# Designing a minibinder against a DUF424 family protein

An exposed strand offers backbone groups that need hydrogen-bond partners, while the greasy side chains around it are best shielded from water. This site on a DUF424 family protein from the DPANN group poses both problems at once, with aromatic rings and charged residues close by. A binder has to cover the nonpolar surface without leaving polar groups buried and unpaired.

The target sequence was: MIVKVHSTPNGKLFAICDSDILGRVFEEKGRQLDLSSRFYQGEEMPEHELGKLLKDCYVINAVGKKSVAFLVRLKLIDDKNVMTIDNIPYAQCAISPL

The starting minibinder, 69 residues long, was: MRIVQINGLKIGEKVELHFDDPEVARDLAAIVYNQYRTNKPEDFPFRIKIKYTKEGDKEKATVTIKRVK

Here is the predicted structure of the unmutated complex.
Amino acid sequence: MIVKVHSTPNGKLFAICDSDILGRVFEEKGRQLDLSSRFYQGEEMPEHELGKLLKDCYVINAVGKKSVAFLVRLKLIDDKNVMTIDNIPYAQCAISPL
Amino acid sequence: MRIVQINGLKIGEKVELHFDDPEVARDLAAIVYNQYRTNKPEDFPFRIKIKYTKEGDKEKATVTIKRVK
Repeated sequence: MIVKVHSTPNGKLFAICDSDILGRVFEEKGRQLDLSSRFYQGEEMPEHELGKLLKDCYVINAVGKKSVAFLVRLKLIDDKNVMTIDNIPYAQCAISPL
Repeated sequence: MRIVQINGLKIGEKVELHFDDPEVARDLAAIVYNQYRTNKPEDFPFRIKIKYTKEGDKEKATVTIKRVK
């Protein structure tokens, strides 16, 4: 998985995508997944390392079958709220105070 | 504290995301807009706002994403 970490005052924002879709643009019905954005231009990271870093996360933005499935397995994303564009799954989540 | 998914927001609910880098805030806002827009701009389900503030010599940003539809 390609992982870009953005630092914020409240923690780390993780931009995550499958390695085989980085740099691509997907469109469907006016909606767009633009993985050519610098927002996703990170480095290859194995799931083991990423799982450790996600224990201290603030925001996650994930695109791709492998990336989304991994986050569902960690229970950071509810499968019911996963969306698709051109059959590419994506989701965002954030830590929010009650 | 709780985990909130953007697609799971109910009407009237919002998230506020704080950034040290306004360029990252603008990128996130554009990404969310493009991922949820439709062929009918009036049907866009969120109100996305970026508020800029200064702390010393640095400009910071807060992105608010509110479900409105």

The binder met the target with two strands, a helix and their neighboring loops. A script chose the mutations, and each mutant was built on and compared with the best design so far, called the template. All structures and binding effects described here were predicted by computer, and none was measured at the bench.

1. K14S left predicted affinity about the same, and the starting design remained the template. This position lay in the binder's second strand, where neither the long, charged lysine nor the small serine kept steady contact with the target.

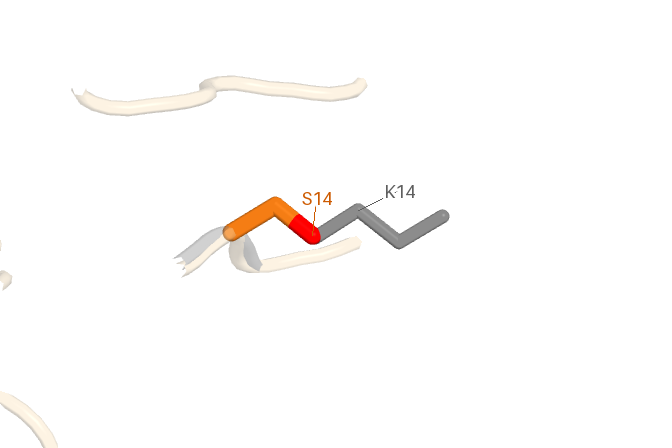
Binder mutation K14S, with the old side chain in gray and the new in orange; target residues, otherwise blue, are too distant to appear. The close-ups each come from a single predicted structure, whose polar contacts are dashed; the text goes by what most predictions agree on, which may be fewer bonds.

2. Q5G with R37K made no real difference to predicted affinity and was not kept. In the first strand, Q5 had rested against target I77, D78, N81 and C93 and hydrogen-bonded to the D78 backbone. Glycine only grazed the target, and neighboring binder I6 lost its backbone bond to target Q92. In the loop after the helix, K37 touched target G30 without arginine's hydrogen bond. The contacts do not explain why these losses were tolerated.

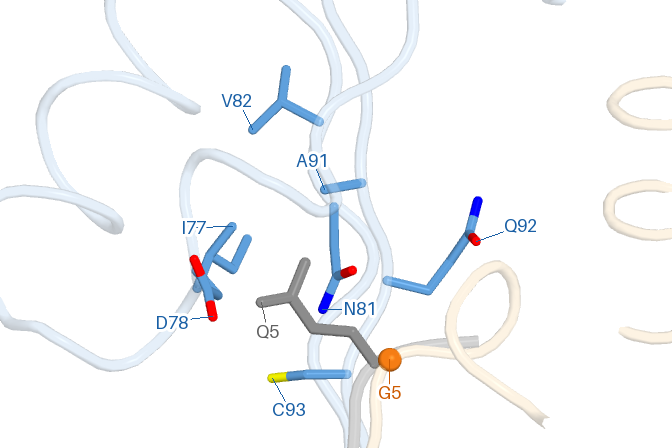
Binder mutation Q5G beside target residues including I77, D78, N81, Q92 and C93.

3. With I11K, predicted affinity held steady, so the template stayed. A hydrophobic loop residue became a charged one, but neither had lasting contact with the target, which probably explains the indifference.

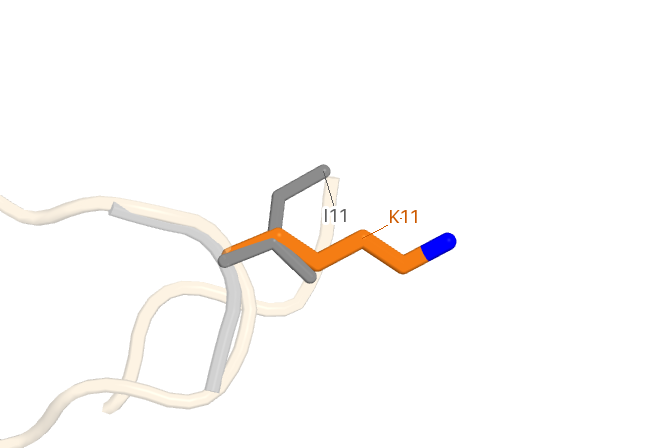
Binder mutation I11K, with no target residue near enough to draw.

4. I6A and L17I together had little effect on predicted affinity and were set aside. In the second strand, isoleucine kept leucine's contact with target V59 and added Y58. Binder M1 also gained target S96, and binder V24 gained F39. However, target Q92 lost its hydrogen bonds to binder Q35 and to the loop backbone at position 6. Added packing and lost bonds may have offset each other.

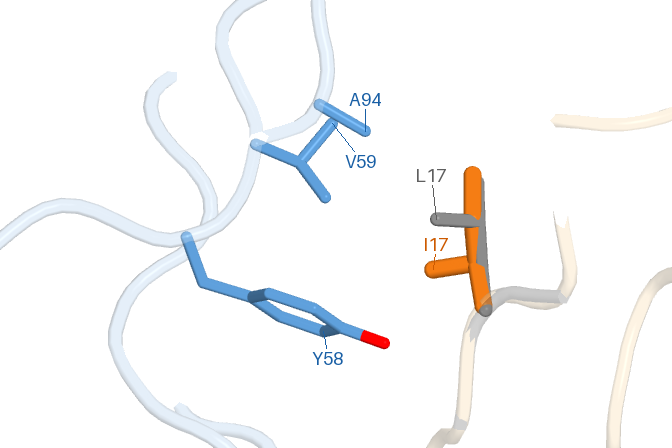
Binder mutation L17I with target Y58, V59 and A94.

5. Y36F produced no appreciable shift in predicted affinity, and tyrosine stayed. This helix residue had leaned on target M83 and hydrogen-bonded to Q92. Phenylalanine, lacking the hydroxyl, lost the bond but touched both residues, suggesting that the ring alone was enough here.

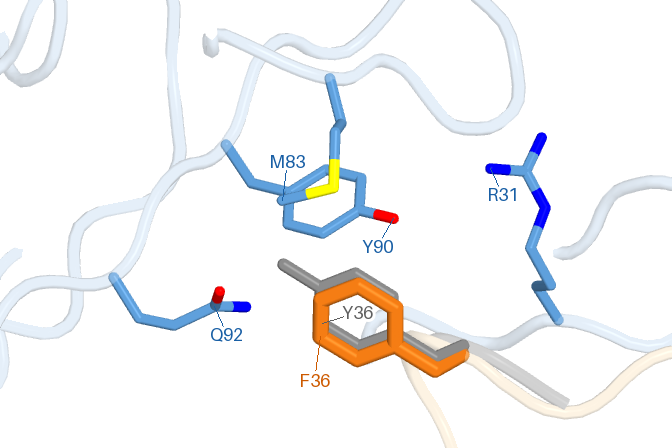
Binder mutation Y36F among target R31, M83, Y90 and Q92.

6. After N39S, predicted affinity was essentially unchanged, and the mutant was dropped. The loop asparagine had only brushed target K29 and G30, and the shorter serine brushed just K29. There was apparently little to lose.

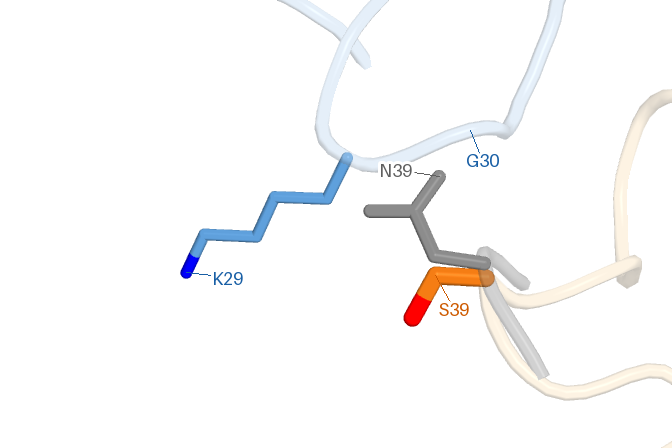
Binder mutation N39S near target K29 and G30.

7. E16M, H18Y, L28F and N34M jointly left predicted affinity level, and none was carried forward. Strand positions 16 and 18 kept their bonds to target Y58, as helix position 34 did to target Q32. These bonds used the binder's backbone, which can explain their surviving new side chains. Y18 lay against target P9 as histidine had, F28 reached target V59 as well as F39, and M34 added packing against target Q32, all without a net benefit.

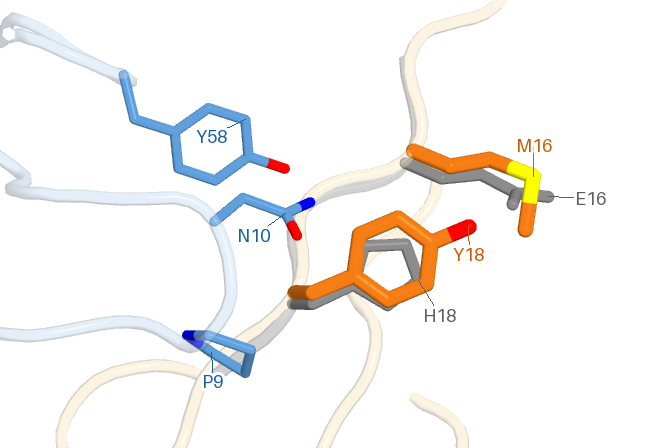
Binder mutations H18Y and E16M with target P9, N10 and Y58.

8. L17S plus F19L neither raised nor lowered predicted affinity noticeably, leaving the template in place. Both shrank side chains in the second strand. Serine only skimmed target V59, where leucine had sat snugly, position 19 traded target L13 for T8, and binder H18 lost target P9. Why the thinner packing cost so little is unclear.

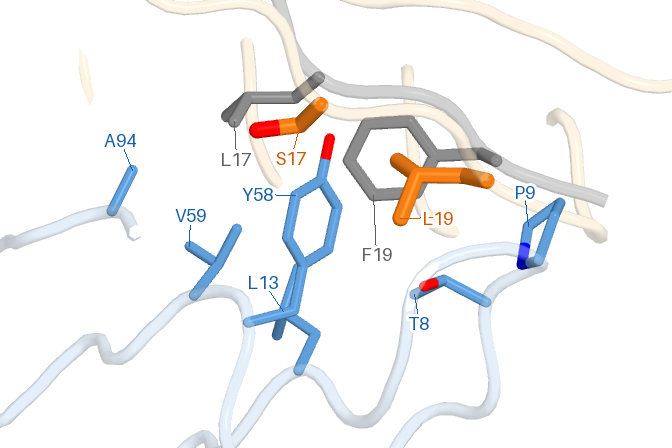
Binder mutations F19L and L17S with target T8, P9, L13, Y58, V59 and A94.

9. The mutant carrying D20N and D27S roughly matched the template in predicted affinity and was not adopted. Loop residue N20 added target T8 to the existing P9 contact. In the helix, S27 still touched target F39 but lost aspartate's salt bridge to R38, and the bridge from binder E23 went too. Charge pairs near water often contribute little net energy, which may apply here.

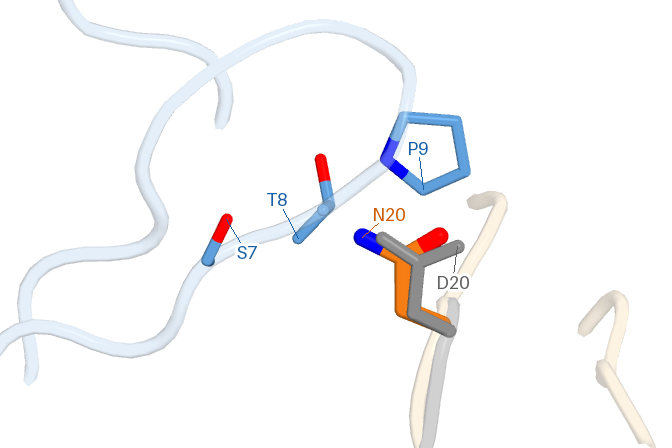
Binder mutation D20N beside target S7, T8 and P9.

10. I3T kept predicted affinity about where it was, so the template did not change. In the first strand, isoleucine had contacted target L76, C93 and I95. Threonine, similarly branched but smaller and more polar, held on to C93 and I95 and lost L76. A fully hydrophobic side chain seemed unnecessary.

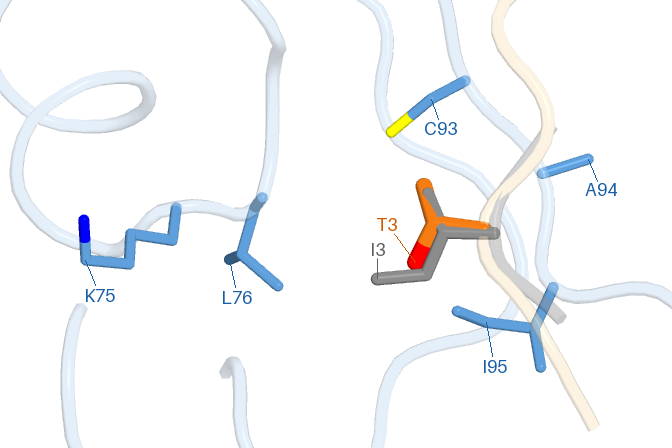
Binder mutation I3T with target K75, L76, C93, A94 and I95.

11. With L17I and V32I, predicted affinity rose, and this mutant became the template. I17 again reached target Y58 as well as V59. In the helix, V32 had made no steady contact, whereas isoleucine, one carbon larger, reached target Q92. Closer filling of the interface is a plausible cause. L17I had brought no gain alongside I6A, but neither of the present mutations was tried alone, so the credit belongs to the pair.

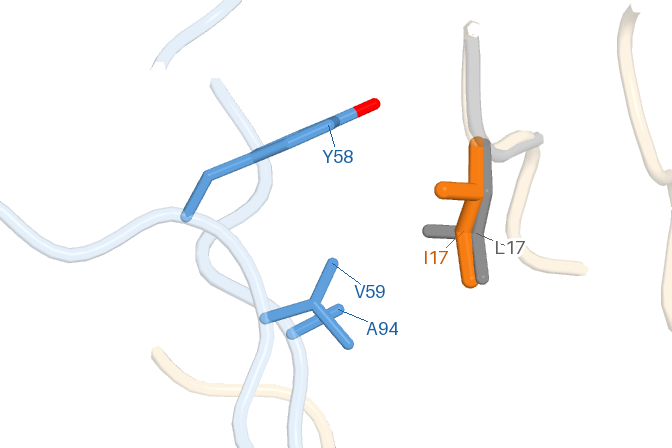
Binder mutation L17I facing target Y58, V59 and A94.

12. N7S and E16F gave about the same predicted affinity as the new template and were discarded. Like asparagine, the loop serine hydrogen-bonded to the backbone of target N81 and touched M83, so either small polar residue could evidently serve. F16 kept the backbone bond to target Y58, and binder Y36 gained contact with target Y90.

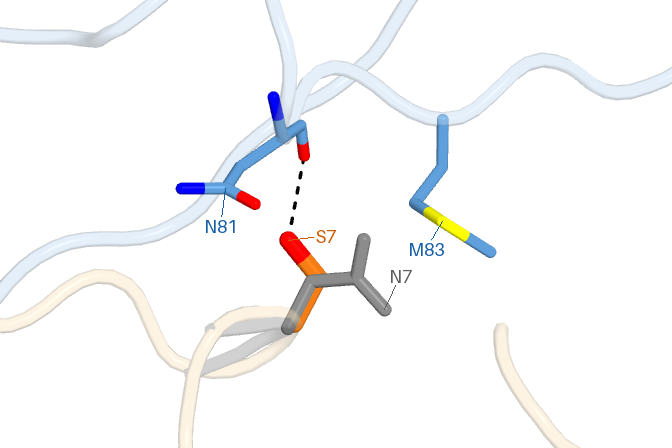
Binder mutation N7S next to target N81 and M83.

13. I3R raised predicted affinity and joined the template. Arginine lay against the same target residues as isoleucine, L76, C93 and I95, while binder V24 gained contact with target F39. Its long hydrocarbon stem may supply the reach that threonine lacked while leaving the charged tip in water. No new salt bridge or hydrogen bond appeared, so the contacts do not fully explain the gain.

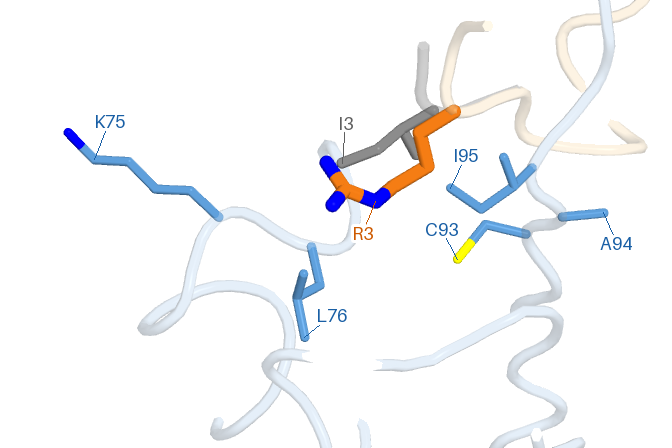
Binder mutation I3R with target K75, L76, C93, A94 and I95.

14. Q35N brought a rise in predicted affinity and was carried forward. Shortening this helix side chain by one carbon gave up contact with target L33 and a hydrogen bond to Y40. Asparagine instead bonded to the backbone of target Q32, while the links to Y90 and Q92 remained. The amide chemistry was the same, so the shorter reach probably placed it better among these polar partners.

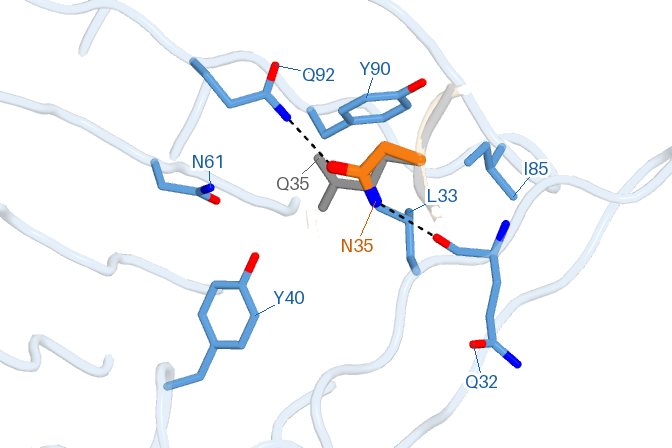
Binder mutation Q35N amid target residues including Q32, L33, Y40, Y90 and Q92.

15. When L28F, N34L, T38G and N39E were combined, predicted affinity rose, and all four entered the template. The larger F28 spanned target F39 and V59, where leucine had reached only F39. L34 preserved the backbone bond to target Q32, and G38, like threonine, only grazed target K29, G30 and R31. Binder E39 settled against target K29, an opposite charge, though no salt bridge was seen. Binder D20 also gained target T8. No mutation can be singled out, and F28 had made the same contacts in mutant 7 without a gain.

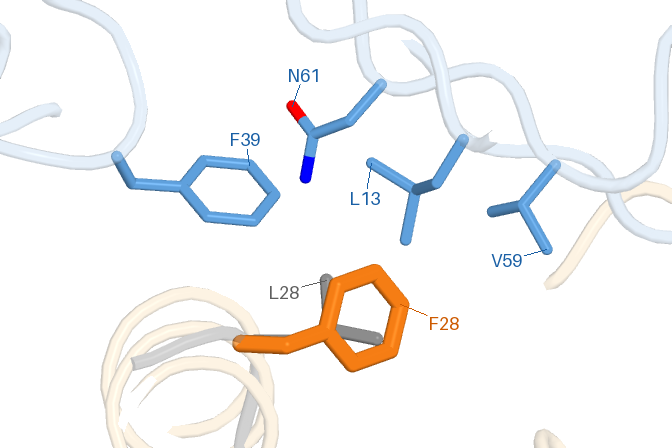
Binder mutation L28F with target L13, F39, V59 and N61.

16. E23W left predicted affinity much as before and was not kept. The helix glutamate had formed a salt bridge with target R38, which the bulky, neutral tryptophan scarcely reached. As in mutant 9, this charge pair appeared dispensable.

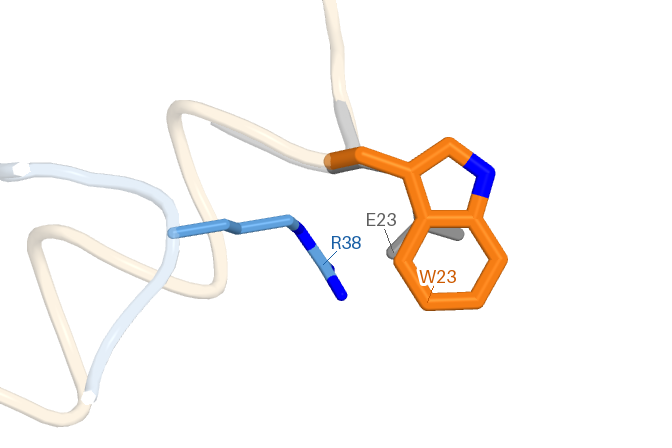
Binder mutation E23W beside target R38.

The best design was mutant 15, which carried I3R, L17I, L28F, V32I, N34L, Q35N, T38G and N39E. Its predicted affinity was far above that of the start, and its interface was modelled with confidence.

Its sequence was: MRRVQINGLKIGEKVEIHFDDPEVARDFAAIIYLNYRGEKPEDFPFRIKIKYTKEGDKEKATVTIKRVK

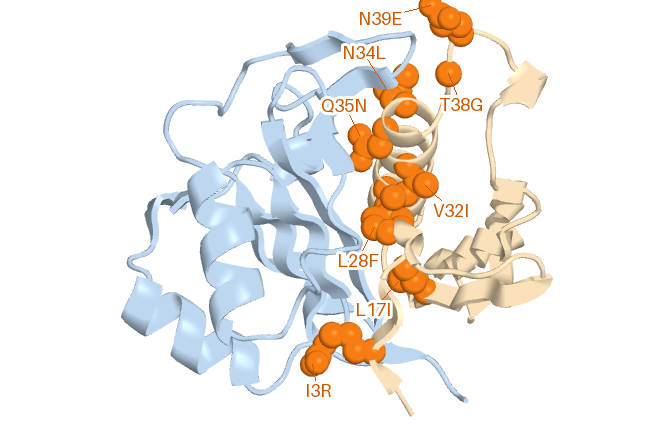
The whole final complex, with the target in pale blue, the binder in pale orange and side chains that differ from the start as orange spheres.

For this target, the predictions favor a framework of backbone hydrogen bonds with well-fitted side chains around it. Binder positions 2, 4 and 6 paired with the backbone of target S96, A94 and Q92. The backbone at binder 16 and 18 bonded to target Y58, and at 34 to target Q32, and these three positions accepted quite different side chains.

The clearest preferences, each isolated by a single mutation, are arginine at binder position 3, lying across target L76, C93 and I95, and the short amide of asparagine at 35, among target Q32, Y90 and Q92. With less certainty about individual contributions, the predictions favor isoleucines at 17 and 32 together, against target Y58, V59 and Q92. They also favor phenylalanine at 28, over target F39 and V59, in company with binder L34, G38 and E39. Binder V24 and I31 completed the nonpolar cover of target F39, though neither was varied, and either tyrosine or phenylalanine served at 36.

No mutant made predicted affinity clearly fall, so the things to avoid are those that brought no return: changing remote binder positions such as 11 and 14, shrinking contacting side chains at 3, 5, 17 or 19, and relying on salt bridges to target R38. The predictions favor tuning side-chain length and shape where the binder's strands and helix meet the target's strands.